# Reading a Nanobody Interface, Mutation by Mutation

The target is an endonuclease/exonuclease/phosphatase family protein from Erysipelothrix, possibly one domain of a longer protein. Enzymes of this family typically cut phosphate ester bonds. The binder is a nanobody, and both chains are numbered sequentially from their first residue, not by an antibody scheme.

Target sequence: MLKVGTYNIRLLADDGVDSWKYRSQYLIESLEKDAYDVIGLQEVTPKQYHDLAQIPGYRLVGQAREVDGSGEASPILFNEQTLECLEDKTYWLSDTPDVPSKFENSACNRVATIATFRIKKSDVVFQFASCHIDHIVTDAQAKQIYVLTTLMDKNLPVIITGDFNLTPDAAPIQLLEAKYQSVAKDSKFGTFNDFDTQQDVMDMERIDYIFLDDSWTIHASDIVVAVNEKGRYNSDHFPVIGVISQT

Starting nanobody, the first parent: QVQLQESGGGLVQPGGSLRLSCAASGRISFRSTMGWFRQAPGKGREFVASIIVSDGKTDYTDSVKGRFTISRDNAKNTMYLQMNNLKPEDTATYYCARSLSRRFTSNVEKYYHWGQGTQVTVSS

Computed backbone of the complex, before any changes:
Amino acid sequence: MLKVGTYNIRLLADDGVDSWKYRSQYLIESLEKDAYDVIGLQEVTPKQYHDLAQIPGYRLVGQAREVDGSGEASPILFNEQTLECLEDKTYWLSDTPDVPSKFENSACNRVATIATFRIKKSDVVFQFASCHIDHIVTDAQAKQIYVLTTLMDKNLPVIITGDFNLTPDAAPIQLLEAKYQSVAKDSKFGTFNDFDTQQDVMDMERIDYIFLDDSWTIHASDIVVAVNEKGRYNSDHFPVIGVISQT
Amino acid sequence: QVQLQESGGGLVQPGGSLRLSCAASGRISFRSTMGWFRQAPGKGREFVASIIVSDGKTDYTDSVKGRFTISRDNAKNTMYLQMNNLKPEDTATYYCARSLSRRFTSNVEKYYHWGQGTQVTVSS
Repeated sequence: MLKVGTYNIRLLADDGVDSWKYRSQYLIESLEKDAYDVIGLQEVTPKQYHDLAQIPGYRLVGQAREVDGSGEASPILFNEQTLECLEDKTYWLSDTPDVPSKFENSACNRVATIATFRIKKSDVVFQFASCHIDHIVTDAQAKQIYVLTTLMDKNLPVIITGDFNLTPDAAPIQLLEAKYQSVAKDSKFGTFNDFDTQQDVMDMERIDYIFLDDSWTIHASDIVVAVNEKGRYNSDHFPVIGVISQT
Repeated sequence: QVQLQESGGGLVQPGGSLRLSCAASGRISFRSTMGWFRQAPGKGREFVASIIVSDGKTDYTDSVKGRFTISRDNAKNTMYLQMNNLKPEDTATYYCARSLSRRFTSNVEKYYHWGQGTQVTVSS
């Protein structure tokens, strides 16, 4: 059994009462409590990266989307007791993935962190991606998703996670769901909450996904809707959780 | 949390014009729909107009098409309702509202943030 997740944690910005300094302890506590084996994170800025890297028993891999190490990263947080990271690399979702770049019509540089893990208990090797797809232009979104899928190793079990900024009815998501299993596919909950504790979760957009190839069996799936002790959300997204095993 | 405040209501003669404003005190996500609703005494809130923040697409109830125009100024974080050729049946309290979804435009139950309302009275 492998517990996997995806979580856009909302970058470090002045969000008033929802700024990182007020929510970081609760978000980190929730990561520890939920006890992921591996989770894709998005919108991780340098300060947040540092804070997350302090979680005992976990390791964080992936680099920021700007050359100078600035801006956000889409890193992977994993449990070192259950997984060994064999390799990791951050790619730009463009025609030139090995160097900082973007498609002309993309709002900004977009990255995916791709890591190869070994499950220590079983010696199963799999590939895991964390990505954050463009939020504005559908053509750029489709191209970025295509690049991401071509970067995945076709000879390994694959897990693709991220903030896709697209709802299930979007053509690129439908194409992914034709090729991959989707965790929480039948959920009535959205994932983008905008820190809005008044909005009904079933009226929110679902834009965060875990995609699995056919080698995985899904045992449980959830969109984690919870408020912290202050009655606030820990991020403007909810995490998606899957409990999975090799078929 | 988003807070919404309407202004620009008043007393006007039939055939007159008013422009309502809805100022937002917090950030409005591009994944939002903003709307105008109205409520006559003893009645429920009914849909008037909506605008999708991300692409500016609009929708109107039939009774106001061609007379009312909804618009939004991103820089001012303010939505407007230009009301022309006003009729007595337009008399109501007008409310602005926000839904965190681009799929719900006319259903009052999908709007979770509301202003306090501004009165529009159309009479001779």

The site is mostly loops and strongly acidic. Asp169, Asp194, Asp196, Asp200, Asp203 and Glu205 of the target supply negative charge, Phe192 and Ile207 offer greasy surface, and His135, Asn165, Gln198 and Gln199 add polar groups. The nanobody meets it with its first and third binding loops, CDR1 and CDR3.

Structures and outcomes here are all computed, not measured: each mutant is judged on its modelled complex. Each is compared with the parent, the best design so far.

## 1. S29K and L100D

The S29K and L100D mutations together compromise predicted affinity for the target, by a large margin. The parent stays. In it, Ser29 of CDR1 rests on the target's Phe192, while Leu100 of CDR3 lies against Phe192, Asn193, Asp194 and Gln199 and pairs with Gln199 through a backbone hydrogen bond. The mutant has no reliable modelled placement, so its new contacts can't be read. One likely problem is charge: Asp100 would bring a negative group to an acidic patch.

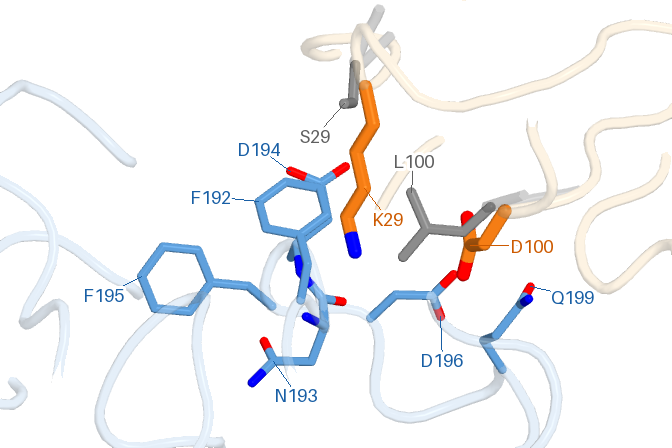
S29K and L100D overlaid on the parent's pose, near target residues Phe192, Asp194 and Gln199 (old side chains gray, new ones orange, target blue). These views use one predicted model apiece and draw its polar contacts as dashes; only those that persist from model to model count as bonds in the text.

## 2. F30S and L100V

Let's talk about F30S and L100V. As a pair, they are predicted to hurt binding to the target badly, and the parent is kept. Phe30, in CDR1, packs against the target's His135; Leu100 holds the CDR3 contacts described above. The model finds no trustworthy pose for the mutant. Serine is small and polar, so it probably gives up the aromatic contact with His135, but the pair can't be untangled.

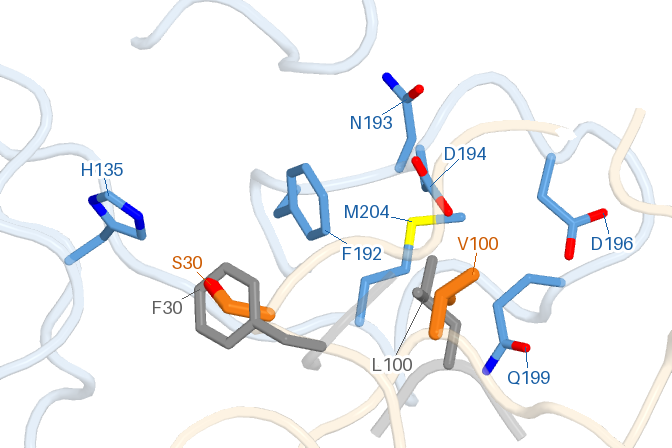
F30S and L100V, with target residues His135, Phe192 and Gln199.

## 3. L100W and R103M

Bottom line on L100W and R103M: much poorer predicted binding. The parent is unchanged. Here a far bulkier side chain replaces Leu100, and Arg103 of CDR3 loses the positive charge that forms a salt bridge with the target's Asp169. Methionine can't replace that charge, and tryptophan may be too large for the space, though the uncertain pose shows neither directly.

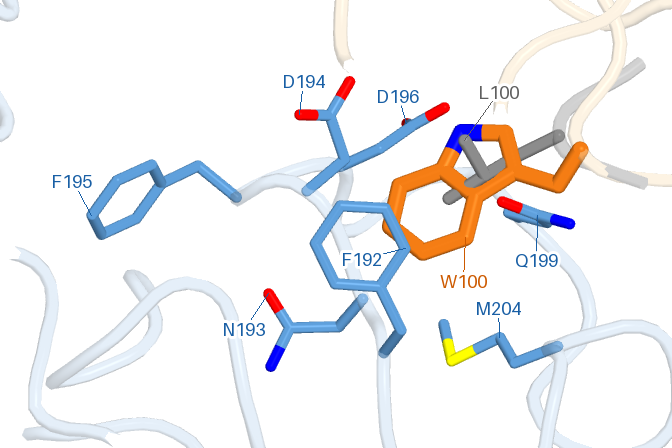
L100W beside target residues Phe192, Asn193, Asp194 and Gln199.

## 4. R27F, S29Y, F30M and R98P

The R27F, S29Y, F30M and R98P mutations, made together, strongly compromise predicted affinity for the target. The parent carries on. Arg27 (CDR1) has a salt bridge with the target's Asp194 despite sitting close to Arg10, a like charge. Arg98 (CDR3) bridges Asp194 and Asp196. The set removes both positive charges facing those acids, a plausible cost, while also altering two CDR1 packing positions. No dependable pose emerges to divide the blame.

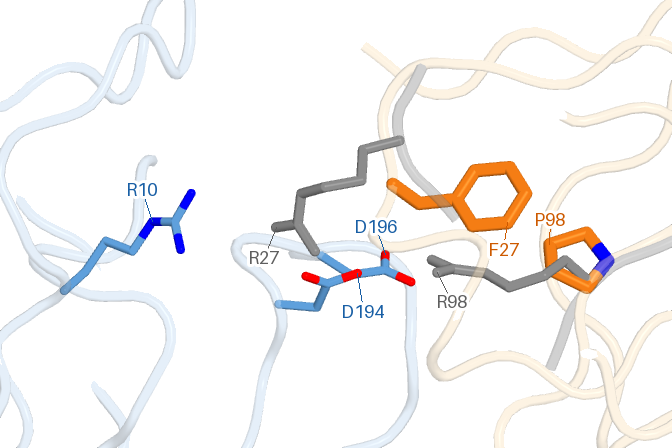
R27F and R98P overlaid on the parent's pose, near target residues Arg10, Asp194 and Asp196.

## 5. R27P, S29A, L100Q and F104Y

Let's talk about R27P, S29A, L100Q and F104Y. The set is predicted to hurt binding to the target severely, so the parent remains. Phe104 of CDR3 has no steady target contact, whereas the other three positions all touch the target. Proline at 27 cannot keep the salt bridge with Asp194, which may contribute. The mutant's placement is too unsure to say more.

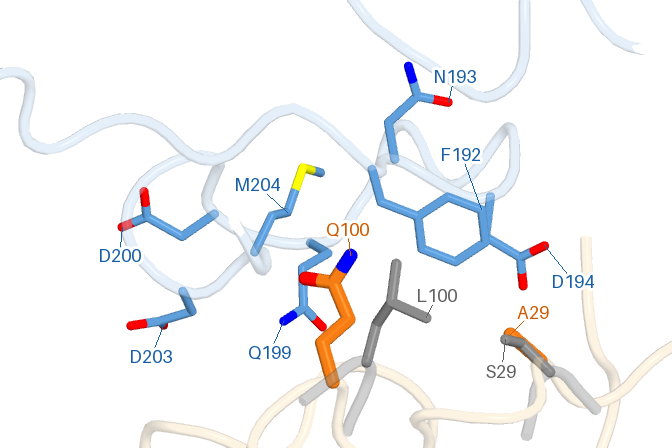
S29A and L100Q overlaid on the parent's pose, near target residues Phe192, Asn193 and Gln199.

## 6. R27Y, F30Y, S99Y and F104N

Bottom line on R27Y, F30Y, S99Y and F104N: far poorer predicted binding. The parent holds its place. Arg27 again loses its charge, and with it the means to bridge Asp194. Phe30 becomes a close aromatic relative, Ser99 of CDR3 only grazes the target's Gln199, and Phe104 makes no lasting contact. The lost charge is one candidate cause, but the modelled pose is not firm enough to confirm it.

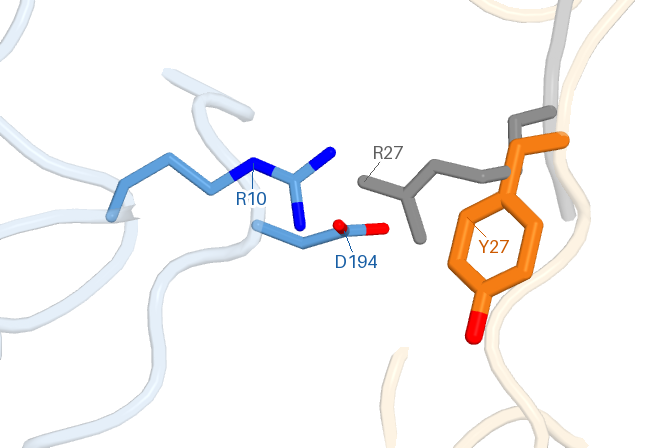
R27Y, with target residues Arg10 and Asp194.

## 7. S29P, R98Q, R103K and Y112L

The S29P, R98Q, R103K and Y112L mutations jointly compromise predicted affinity for the target, again by a wide margin. The parent is retained. Tyr112 of CDR3 packs on the target's Gln198, Gln199 and Asp200 and hydrogen-bonds to Asp203. Leucine has no polar group for that hydrogen bond, a possible part of the loss. R103K keeps the positive charge, but its effect is hidden among the others and the pose is unreliable.

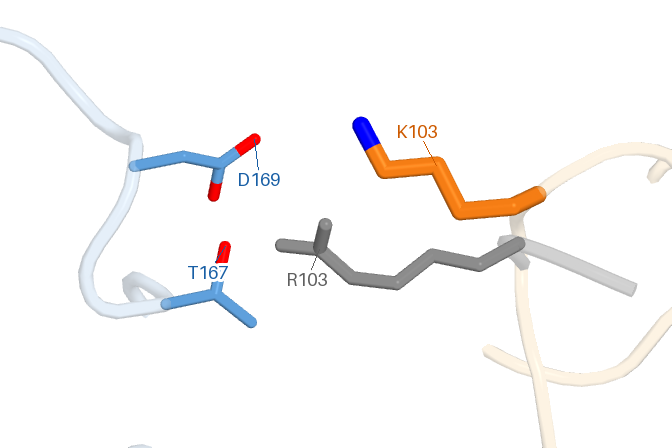
R103K overlaid on the parent's pose, near target residues Thr167 and Asp169.

## 8. L100V, R102V, N107A and Y112R

Let's talk about L100V, R102V, N107A and Y112R. Together they are predicted to do heavy damage to target binding, and the parent stands. Arg102 of CDR3 makes a salt bridge and a backbone hydrogen bond with the target's Glu205. Valine can't form that salt bridge, which may matter here. Asn107 has no steady contact to lose. With no settled pose, the shares stay unknown.

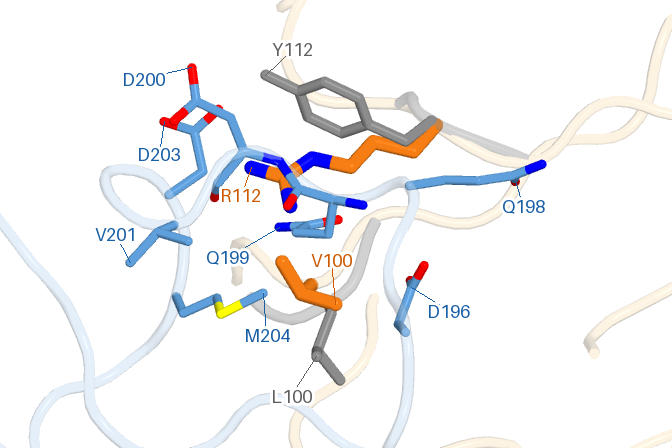
L100V and Y112R overlaid on the parent's pose, near target residues Gln198, Gln199, Asp200 and Asp203.

## 9. I28T, S99K, L100V and Y112R

Bottom line on I28T, S99K, L100V and Y112R: predicted binding is much poorer. The parent does not change. Ile28 of CDR1 touches nothing steadily, and Ser99 makes only slight contact with Gln199, so the established contacts at stake belong to Leu100 and Tyr112. Replacing Tyr112 removes its aromatic ring; arginine's charge evidently doesn't rescue the set. The model gives no confident view of what replaces the old contacts.

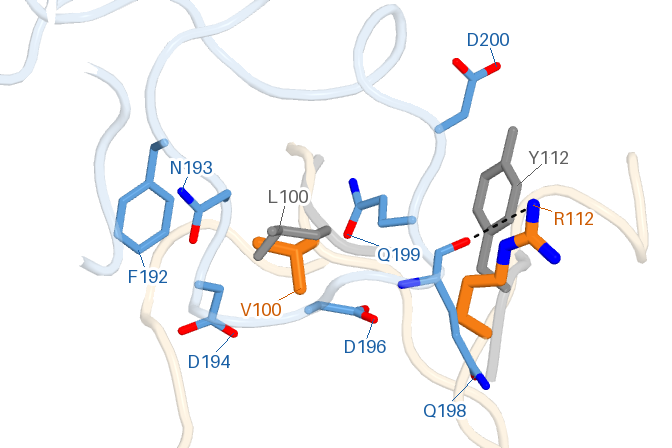
L100V and Y112R, with target residues Phe192, Gln198, Gln199 and Asp200.

## 10. L100G and R103V

The L100G and R103V mutations together spare predicted affinity for the target, which comes out about the same. With no gain, the parent stays. Gly100 loses the side-chain packing on Phe192, Asn193, Asp194 and Gln199 but keeps the backbone hydrogen bond to Gln199. Val103 has no steady contact, so the salt bridge with Asp169 is gone. That retained backbone bond may help explain why the mutant holds up.

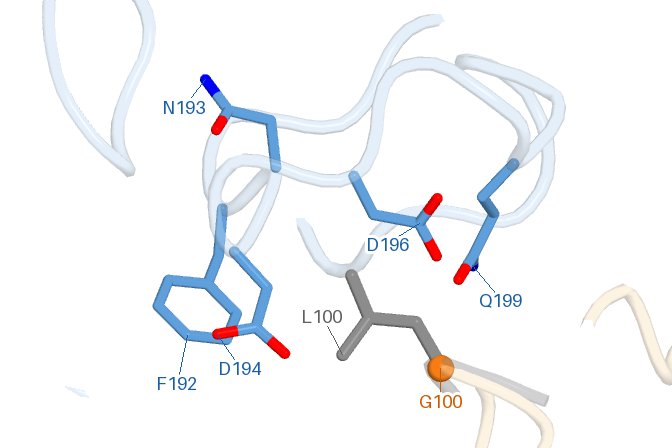
L100G near target residues Phe192, Asn193, Asp194 and Gln199.

## 11. R102T

Let's talk about R102T. This single mutation is predicted to help binding to the target, and the mutant becomes the new parent. Arg102 pairs with Glu205 through a salt bridge and a backbone hydrogen bond. Thr102 keeps the backbone bond, swaps the salt bridge for a side-chain hydrogen bond, and packs on the same residue. A small polar side chain appears to suit this spot better than a long charged one.

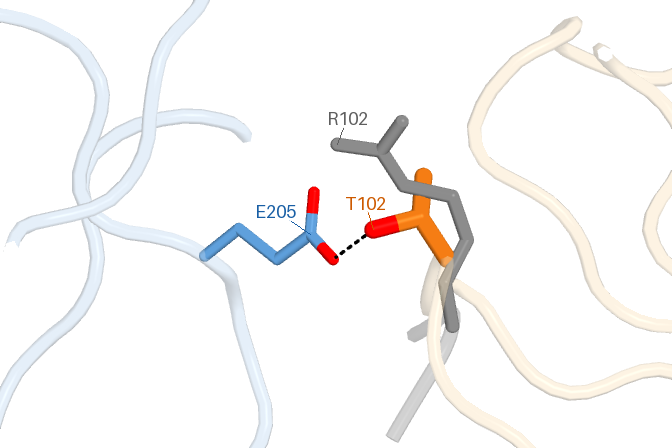
R102T facing target residue Glu205.

## 12. F30Y and V108P

Bottom line on F30Y and V108P: improved predicted binding. The mutant becomes the parent, carrying both mutations forward alongside Thr102. Tyr30 still packs on His135, as Phe30 did, so aromatic character is preserved. Position 108 in CDR3 has no steady contact before or after. Meanwhile Arg31 of CDR1 loses its contacts with the side chain of Asn165. The listed contacts therefore don't explain the gain, nor which mutation brings it.

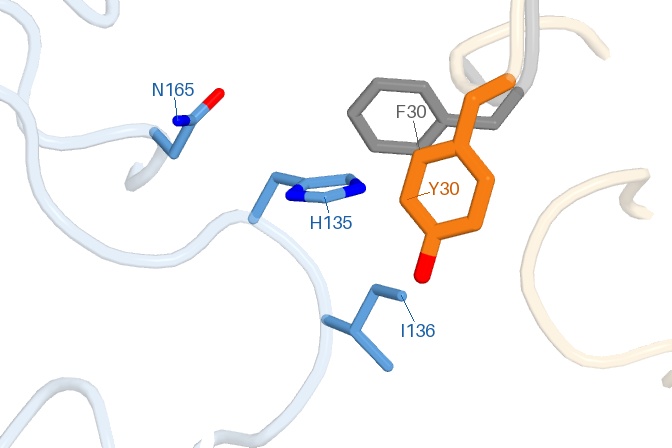
F30Y near target residues His135, Ile136 and Asn165.

## 13. R31N, L100R, K110R and Y112F

The R31N, L100R, K110R and Y112F mutations in combination greatly compromise predicted affinity for the target. The parent remains. Arg31 packs on the target's Phe192 and Ile207, forms a salt bridge with Glu205 and bonds to the backbone of Asn165; neutral asparagine can't keep that salt bridge. Lys110 of CDR3 bridges Asp203, and Tyr112 hydrogen-bonds to it. Phenylalanine lacks the hydroxyl for that bond. Either loss could contribute, but the pose is unresolved.

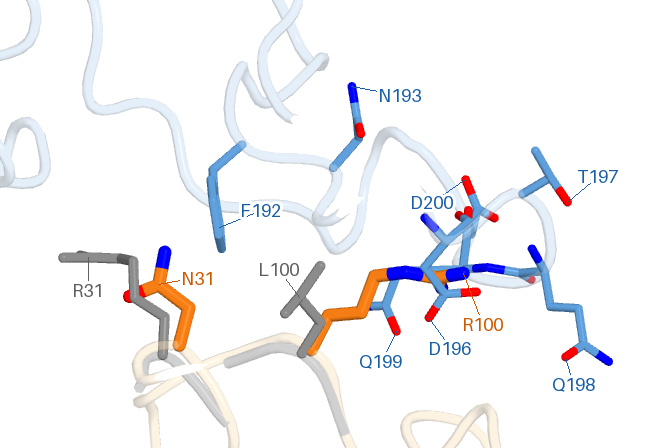
R31N and L100R overlaid on the parent's pose, near target residues Phe192, Asn193, Asp196 and Gln199.

## 14. K57S, R98F, S99H and R103K

Let's talk about K57S, R98F, S99H and R103K. As a group they are predicted to help binding to the target, and all four carry forward in a new parent. Lys103 forms a salt bridge with Asp169, where Arg103 in the previous parent only brushes Glu205. Phe98 gives up the salt bridges to Asp194 and Asp196. Position 57 in CDR2 stays out of contact, and His99 still makes only slight contact with Gln199. Leu100 gains packing on Asp196 but loses Phe192, and Tyr112 loses Gln198. The new charge pairing at 103 may help, though no single mutation can be credited.

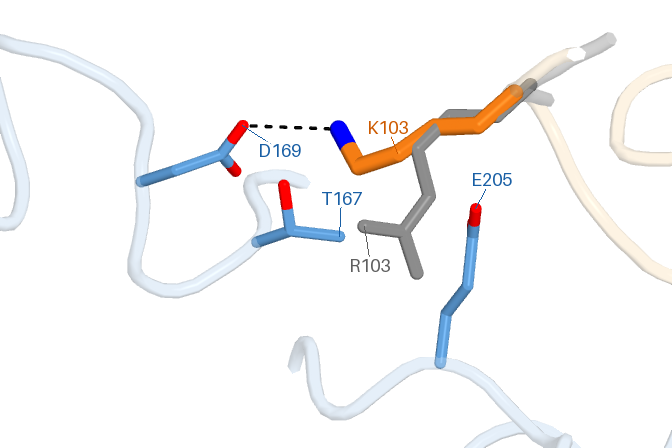
R103K near target residues Thr167, Asp169 and Glu205.

## 15. S29R and T102H

Bottom line on S29R and T102H: far poorer predicted binding. The parent is kept. Ser29 sits on Phe192, and Thr102 makes its compact set of contacts with Glu205. Both replacements are much larger, so crowding is a reasonable suspicion, but without a dependable pose it remains only that.

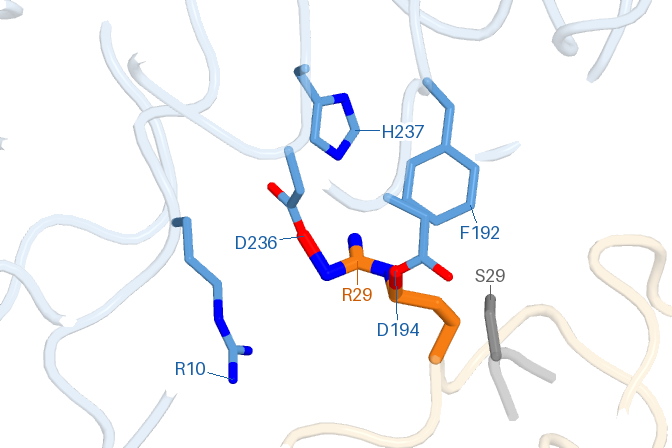
S29R near target residues Arg10, Phe192 and Asp194.

## 16. Y30K, S101G, K110G and Y112A

The Y30K, S101G, K110G and Y112A mutations collectively compromise predicted affinity for the target, and the drop is large. The parent stays. Tyr30 now packs on His135 and hydrogen-bonds to Asn165; Lys110 bridges Asp203; Tyr112 packs on Gln199, Asp200 and Asp203 and hydrogen-bonds to Asp203. Ser101 merely skims Glu205. Glycine and alanine are too small and plain to replace the lysine and tyrosine contacts, a likely share of the loss.

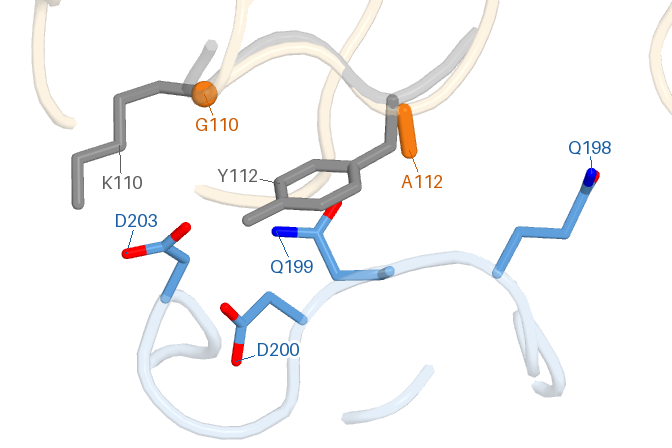
K110G and Y112A near target residues Gln199, Asp200 and Asp203.

## The final design

The best design is the parent from mutant 14, with K57S, R98F, S99H and R103K added to R102T, F30Y and V108P. Its predicted binding is far better than the starting nanobody's, and its modelled interface is confident.

Final nanobody: QVQLQESGGGLVQPGGSLRLSCAASGRISYRSTMGWFRQAPGKGREFVASIIVSDGSTDYTDSVKGRFTISRDNAKNTMYLQMNNLKPEDTATYYCAFHLSTKFTSNPEKYYHWGQGTQVTVSS

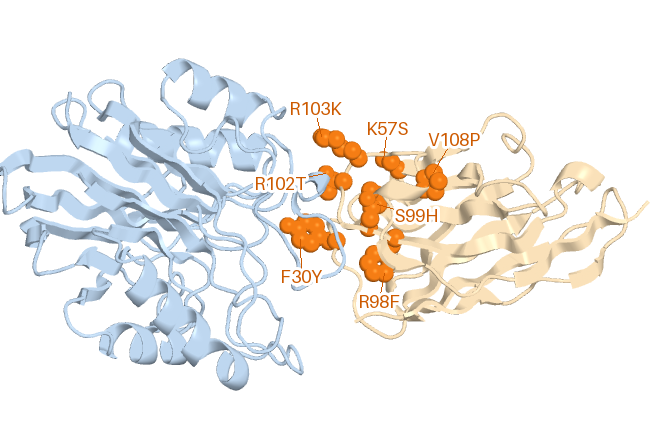
The whole final complex, target pale blue and nanobody pale orange, with side chains that differ from the start as orange spheres.

## What this target wants from a binder

The predictions favor a nanobody that answers the acidic site with well-placed positive charge. Arg27 faces Asp194, Arg31 faces Glu205, Lys103 faces Asp169 and Lys110 faces Asp203. Not every charge is essential: the Arg98 salt bridges disappear in a group that improves the prediction, and valine at 103 appears in a pair that holds even.

Position 102 gives the clearest lesson, because R102T is tested alone. A small polar side chain is favored against Glu205. Position 30 suits an aromatic: Tyr30 is in the final design, although F30Y also appears in a failing group. Tyr112 combines ring packing with a hydrogen bond to Asp203, and every group that replaces it fares far worse.

At position 100, the backbone bond to Gln199 may matter more than the side chain, since glycine is tolerated alongside R103V. Still, leucine is the safe choice, as the groups carrying aspartate, valine, tryptophan, glutamine or arginine there all fall sharply. Ser29 is likewise best left alone.

What to avoid, then, is changing several contact residues at once, especially when that strips charge from CDR1 or replaces Lys110 and Tyr112. Because most mutations come in groups, these remain leanings of the model rather than proven rules, and whether any of these designs really binds is unknown.